# Minibinder variants against a Variovorax response regulator

The target is a response regulator receiver domain-containing protein from an unclassified Variovorax.

Target sequence: MNARISEPAANRGLRVLVVEDEPDALAATLSLLEALGHSGGGLSNAELALDRFMDGAFDVIITDVGLPGLSGRDLAEILGGVADVPIIFATGQPAPSILPPRRVWLRKPFTLEQMSDALARAVATNLPAPAPSSQPSLGPESPGYGSLRAA

Starting binder: SLPSLLAEDIPPGLNAEKFLRMLRKLAKRAKKRGKSLEAVKKLLKKYARMKFKGKRRPGETEEETDAHIEKIVDTILNNN

This is the structural model for those sequences.
Amino acid sequence: MNARISEPAANRGLRVLVVEDEPDALAATLSLLEALGHSGGGLSNAELALDRFMDGAFDVIITDVGLPGLSGRDLAEILGGVADVPIIFATGQPAPSILPPRRVWLRKPFTLEQMSDALARAVATNLPAPAPSSQPSLGPESPGYGSLRAA
Amino acid sequence: SLPSLLAEDIPPGLNAEKFLRMLRKLAKRAKKRGKSLEAVKKLLKKYARMKFKGKRRPGETEEETDAHIEKIVDTILNNN
């Protein structure tokens, strides 16, 4: 049964929780969210963000990794135990070579289009659609017999 | 007085009331999502270990830290 496939949260504007300890970066992120038609709440640390998340309803979390106290990675690990919320890491650090589903890397500085893409990718993990082909399997692992998504 | 029962288990650099309140919130929400008691316990231990990072009492071994966390988490889960 494939109900509710065509009306994702992205269509109505997302409710986004932003966790960022640098005030200029926080303001910039919130401004970009508003330009995309989304609403955002901003907090400067992960503990406050965890409290706010537990008391509210959010569609996506955008967090810096390098936060004082609990890191953005720590926040993501805790939230993974209590919610199915996608998490975007908005950071100056380069993306790791392995990026699990429902985690999106958004390297600073980023444009409106890059944020829009990150949000779309984060929300898409709620839909049972095939990922676009990113690496055709020309050798290897899943026999290479025409299976599109080997990973 | 859950904080006073656990005073020797919670590092002095943590706000005990705030820390224990969050553990209760996490447990409640994980249980509401249908997580097993074992999964809830694992979640609470993960949170506690992250909060303890850099705040352990001087000379405390990892085994002693884990024992404190186990006691805290068991106390939270048994007093629901």

All structures and binding effects described here come from prediction, not measurement.

## Helix 2 and its neighbours

The starting binder is the first incumbent, the design to beat. Its Lys18 grazes the target's Glu47 and Asp51, its Leu26 rests on target Ile78, and its Tyr47 meets target Leu50 and Ile78. Is binding lower or higher after K18L/L26V/Y47E?

Far lower, by prediction, with no reliable placement of the binder. Shrinking one Ile78 partner and charging another may spoil a hydrophobic patch, but the three swaps cannot be judged separately.

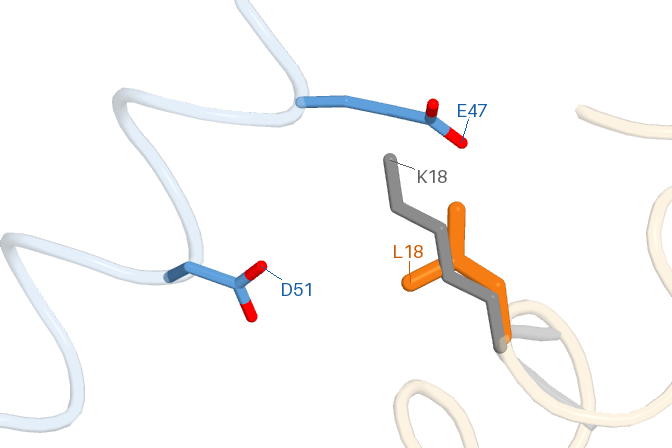
K18L near target Glu47 and Asp51, with the variant overlaid on the earlier pose; close-ups show old side chains in gray, new ones in orange and target residues in blue. These views use one predicted model apiece and draw its polar contacts as dashes; the text counts only contacts that most of the models share.

Binder Lys28, in helix 2, has no lasting contact with the target. Does the binder bind better with K28R?

No, predicted binding is about the same, and the incumbent stays. A few contacts appear elsewhere, but Arg28 also stays clear of the target, which probably explains why exchanging positive side chains matters little.

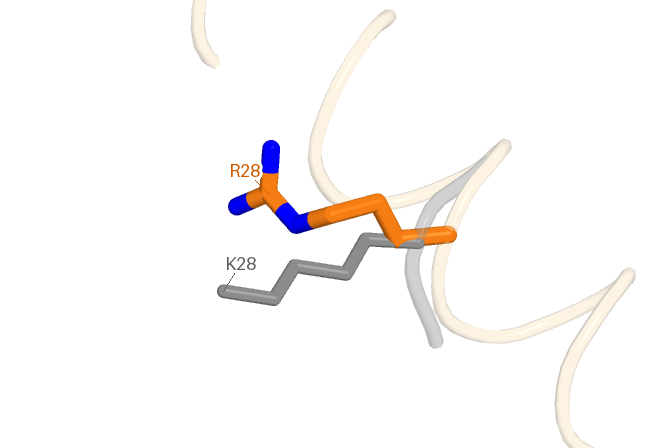
K28R, with no target residue near enough to draw.

Binder Leu26 touches target Ile78, Ala30 brushes Gly81 and Val82, and Leu43, in helix 3, lies against Ile78 and Gly81. Following L26M/A30K/L43Y, how does the binder compare with the incumbent?

It is predicted to bind far worse, and its position becomes uncertain. All three side chains lengthen, so together they may crowd this patch.

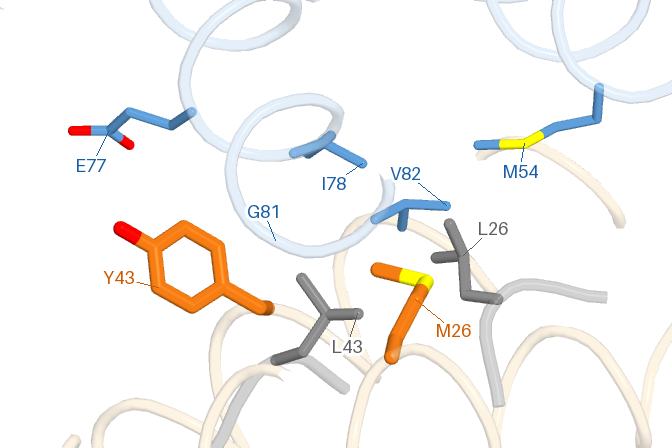
L43Y and L26M beside target Met54, Glu77, Ile78, Gly81 and Val82.

Is binding lower or higher after L26N, which changes only that helix 2 leucine resting on target Ile78?

Much lower in the model, which finds no dependable arrangement for the pair. Asparagine is near leucine in size but polar, so the likely cost is placing an amide against a hydrocarbon surface that offers no hydrogen bonds.

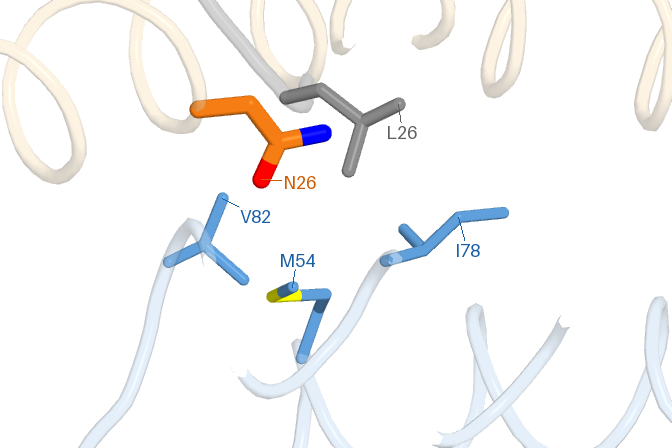
L26N among target Met54, Ile78 and Val82.

One turn earlier, binder Met22 lies across target Leu50 and Asp51. Does the binder bind better with M22Q?

No, it is expected to bind far worse, with no trustworthy docking. Glutamine has similar reach, which suggests that methionine's nonpolar character matters beside target Leu50.

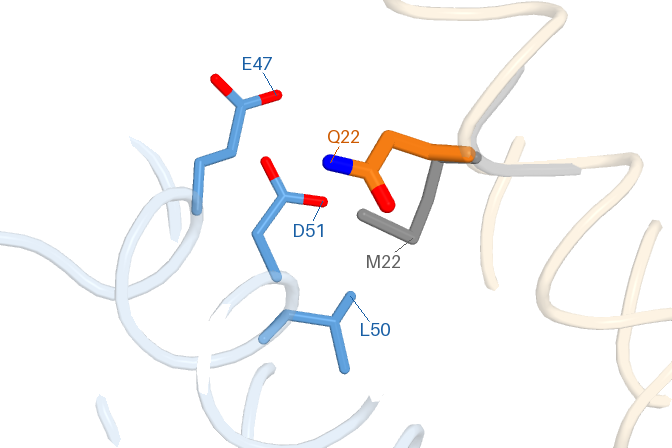
M22Q overlaid on the earlier pose, near target Glu47, Leu50 and Asp51.

## The helices flanking target Ile78

Binder Leu26, Leu43 and Lys46 all touch target Ile78, and Leu43 also reaches Gly81. Following L26Y/L43E/K46I, how does the binder compare with the incumbent?

Predicted binding is far worse, and no convincing complex emerges. A bulky ring at 26 or a charge at 43 could each disturb the enclosure of Ile78. Isoleucine at 46 cannot be judged in this company.

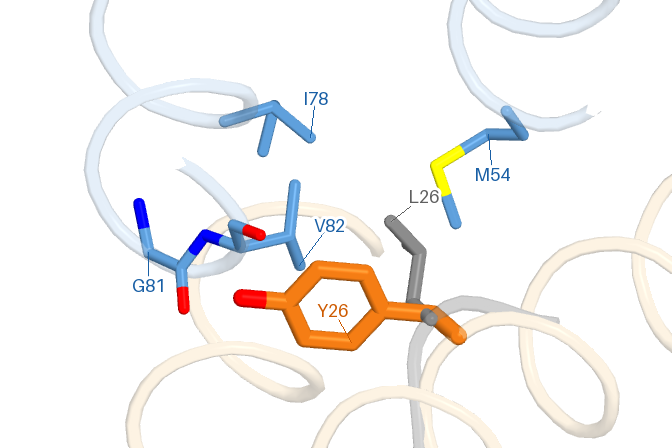
L26Y overlaid on the earlier pose, with target Met54, Ile78, Gly81 and Val82.

Binder Lys18 skims target Glu47 and Asp51, Lys46 touches Ile78, and Met50, in helix 3, spans Asp74, Glu77 and Ile78. Is binding lower or higher after K18N/K46H/M50Y?

Lower, according to the prediction. Asn18 makes no regular contact, while His46 meets target Glu77 and Ile78. Tyr50 turns toward target Glu47, Gly69 and Leu70, hydrogen bonding to Glu47 and the Leu70 backbone, and binder Lys51 loses Leu70. The new bonds may not repay leaving Ile78 and removing two positive charges near acidic residues.

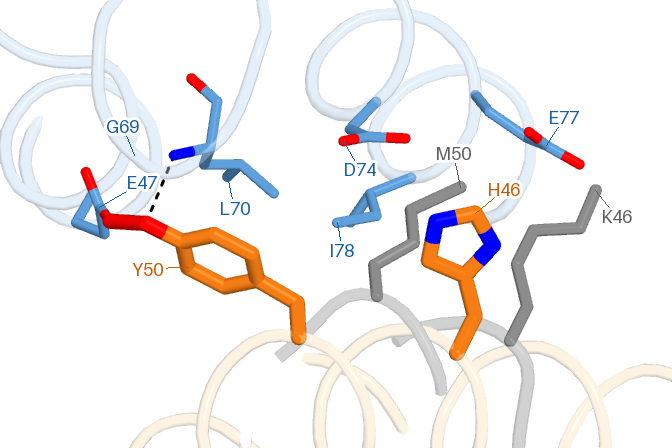
M50Y and K46H with target Glu47, Leu70, Asp74, Glu77 and Ile78.

Binder Met22 covers target Leu50 and Asp51, and Leu26 meets Ile78. Arg33, further along helix 2, touches target Val82 and Ala83 and forms a salt bridge with Asp84. Does the binder bind better with M22L/L26W/R33L?

No, far worse by prediction, and the binder cannot be placed with confidence. All the new residues are hydrophobic, so shape may be the problem, perhaps tryptophan's bulk. The salt bridge also becomes impossible.

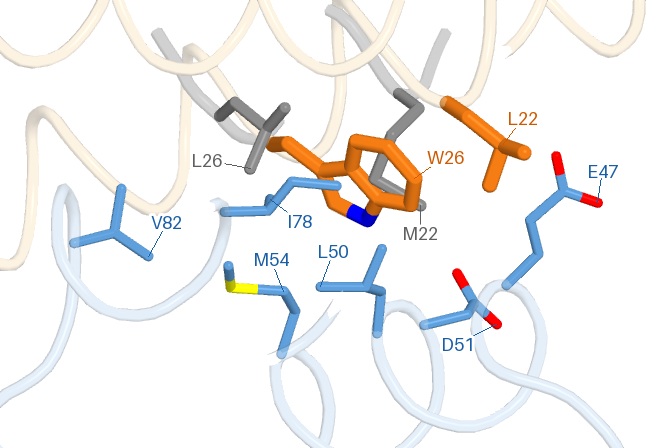
L26W and M22L near target Leu50, Asp51, Met54, Ile78 and Val82.

## Around target Val82

Binder Ala30 lightly touches target Gly81 and Val82, Arg33 meets Val82, Ala83 and Asp84, and Leu43 contacts Ile78 and Gly81. Following A30V/R33K/L43M, how does the binder compare with the incumbent?

It is modelled as binding far worse, without a settled position. Conservative swaps may still add up to a poor fit in tight space, though no contacts are available to confirm this.

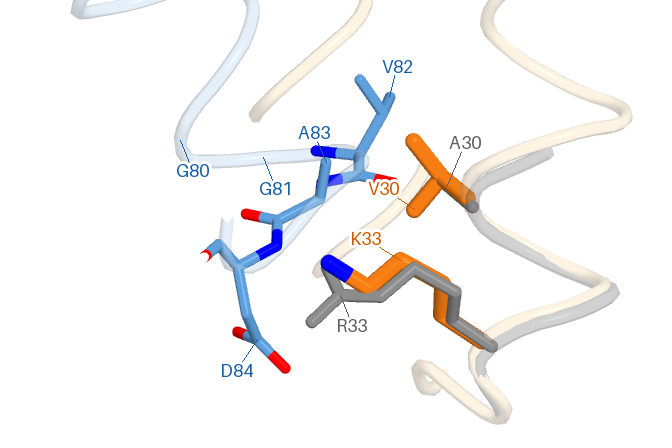
R33K and A30V overlaid on the earlier pose, beside target Gly80 through Asp84.

Binder Arg29, in helix 2, lies over target Phe53, Met54 and Val82 and hydrogen bonds to the Met54 backbone. Arg33 pairs with target Asp84, and Met50 spans Asp74, Glu77 and Ile78. Is binding lower or higher after R29F/R33Q/M50L?

Higher, by prediction, and this variant becomes the incumbent. Phe29 keeps the same hydrophobic partners without the hydrogen bond, Gln33 only grazes target Val82, and Leu50 meets target Leu70, Asp74 and Ile78. Binder Lys35 and Leu43 gain Val82, while Leu26 and Lys46 lose Ile78 and Leu43 loses Gly81. An aromatic ring plausibly suits the Phe53 patch better than a charge, but credit belongs to the set. The Asp84 salt bridge appears dispensable.

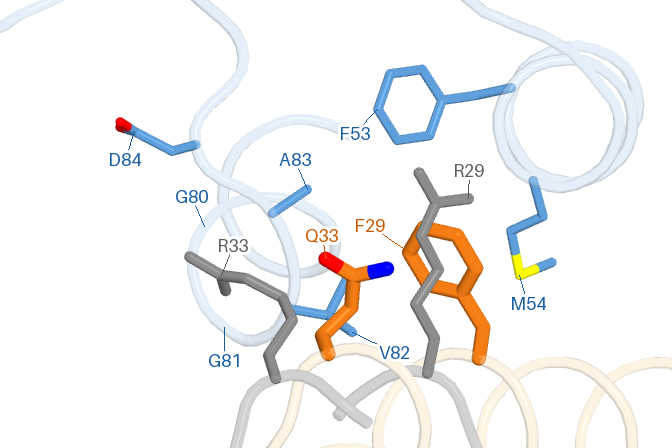
R29F and R33Q with target Phe53, Met54, Val82 and Asp84.

In this incumbent, Gln33 brushes target Val82, the loop residue Lys35 leans on it, and Leu43 touches both Ile78 and Val82. Does the binder bind better with Q33N/K35S/L43F?

No, computed binding is far worse. Asn33 hydrogen bonds to the target's Val82 backbone, and binder Phe29 and Ala30 gain Ala83 and Val82 respectively. However, Ser35 only skims target Gly81, and Phe43 trades Ile78 and Val82 for Gly81. Losing that hydrophobic cover probably outweighs the gains.

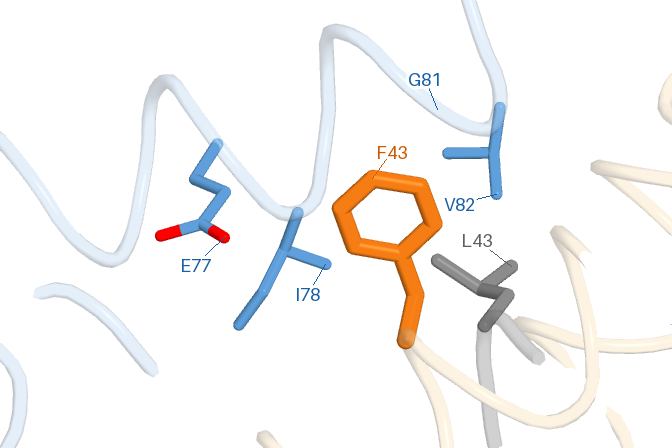
L43F beside target Glu77, Ile78, Gly81 and Val82.

## Helix 3 and the Phe53 patch

Binder Lys46 now touches only target Glu77. Following K46L, how does the binder compare with the incumbent?

It is predicted to bind better and takes over as incumbent. Leu46 keeps the Glu77 contact and adds target Ile78. Lysine had no modelled salt bridge here, so exchanging its charge for nonpolar contact is probably a good trade.

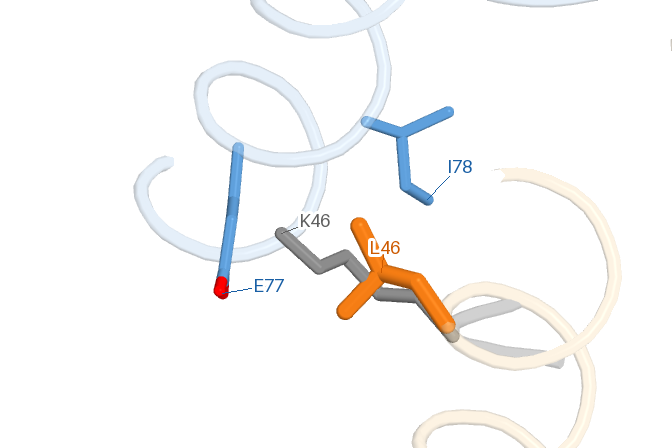
K46L against target Glu77 and Ile78.

Binder Phe29 covers target Phe53, Met54 and Val82. Is binding lower or higher after F29I?

Far lower in the prediction, with no credible docked structure. Hydrophobicity alone seems insufficient. Isoleucine is short and branches near the backbone, so it may fail to span a patch that both arginine and phenylalanine reach across.

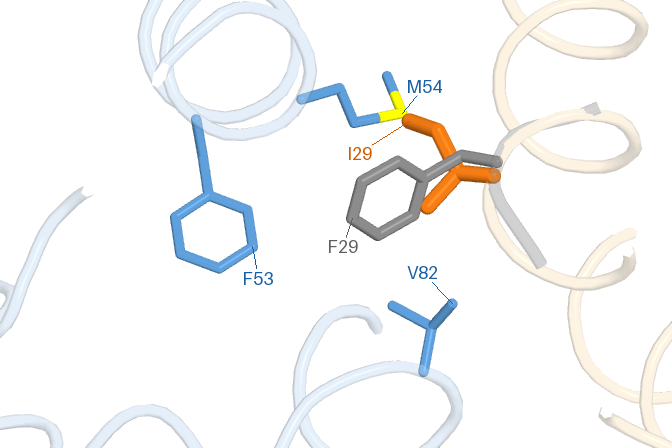
F29I overlaid on the earlier pose, facing target Phe53, Met54 and Val82.

In helix 3, binder Lys41 has no consistent target partner, and Leu43 touches target Ile78 and Val82. Lys51 contacts target Leu70 and forms a salt bridge with Glu47. Does the binder bind better with K41E/L43V/K51R?

Yes, it is expected to, and the variant becomes the incumbent. Glu41 stays off the target, while Val43 and Arg51 keep their predecessors' partners. Binder Leu26 regains target Ile78, and Ala30 settles against Val82. The smaller valine may let helix 2 sit closer, though no swap is tested alone.

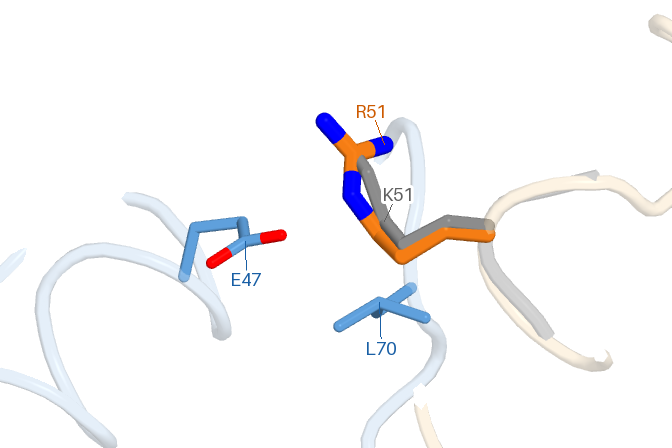
K51R with target Glu47 and Leu70.

Binder Leu46 sits against target Glu77 and Ile78. Following L46F, how does the binder compare with the incumbent?

Its predicted binding is worse, so leucine stays. Phe46 has the same partners, while the contact with target Leu70 passes from binder Arg51 to binder Leu50. The ring may nudge helix 3, but the contacts do not clearly explain the loss.

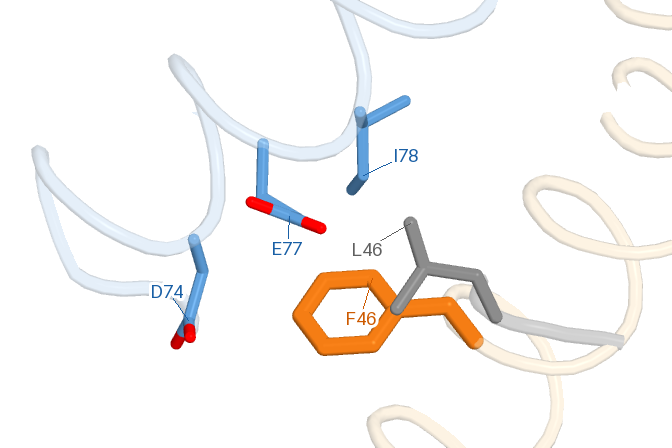
L46F near target Asp74, Glu77 and Ile78.

Binder Phe29 spans target Phe53, Met54 and Val82, and Val43 meets Ile78 and Val82. Binder Tyr47 touches target Glu47, Leu50 and Ile78, hydrogen bonding to Glu47. Is binding lower or higher after F29W/V43M/Y47L?

Far lower, the model predicts. Trp29 loses target Val82, Met43 loses Ile78, and Leu47 retains only Ile78. Binder Leu26 and Ala30 also let go of Ile78 and Val82 respectively. Extra bulk may hold the surfaces apart, while leucine lacks tyrosine's reach and hydroxyl.

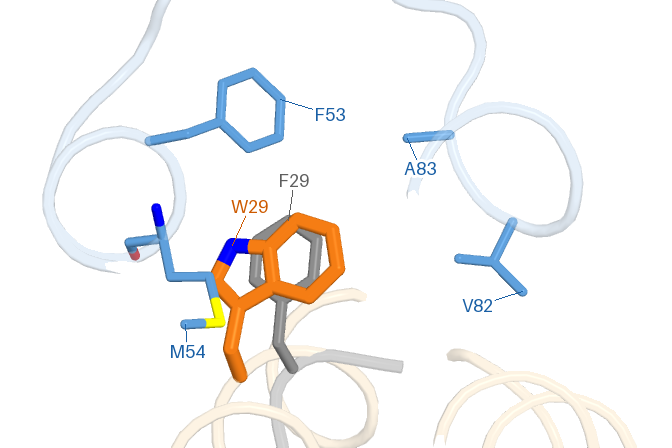
F29W beside target Phe53, Met54, Val82 and Ala83.

## What the target wants from a binder

The best design carries R29F/R33Q/K41E/L43V/K46L/M50L/K51R. It is predicted to bind far better than the starting binder, with a confidently modelled interface.

Final binder: SLPSLLAEDIPPGLNAEKFLRMLRKLAKFAKKQGKSLEAVEKVLKLYARLRFKGKRRPGETEEETDAHIEKIVDTILNNN

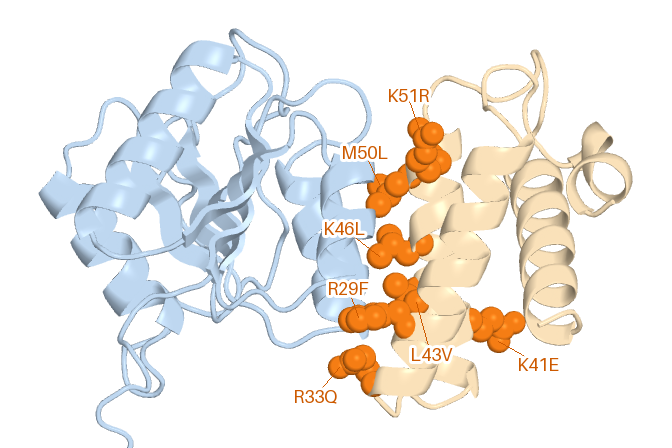
The final complex, with the target in pale blue, the binder in pale orange and side chains that differ from the start as orange spheres.

The predictions favor a close hydrophobic fit around target Ile78 and Val82, supplied by binder Leu26, Ala30, Val43, Leu46, Tyr47 and Leu50, with Lys35 also covering Val82. They favor phenylalanine at binder position 29, across target Phe53, Met54 and Val82, and methionine at 22, against target Leu50. Single swaps support Met22, Leu26, Phe29 and Leu46 most directly.

Around that core, the modelled interface pairs polar groups with the target's acids. Binder Lys25 forms salt bridges with Asp51 and Asp55, Arg51 pairs with Glu47, and Tyr47 hydrogen bonds to that same glutamate.

The predictions argue against polar amides at binder positions 22 and 26, isoleucine at 29 and phenylalanine at 46. Every variant that replaces Leu26 or Tyr47, enlarges Ala30, or puts an aromatic, methionine or glutamate at 43 also fares far worse, although most of that evidence comes from combined swaps. Added bulk or hydrogen bonds appear to be poor substitutes for keeping target Ile78 and Val82 snugly covered.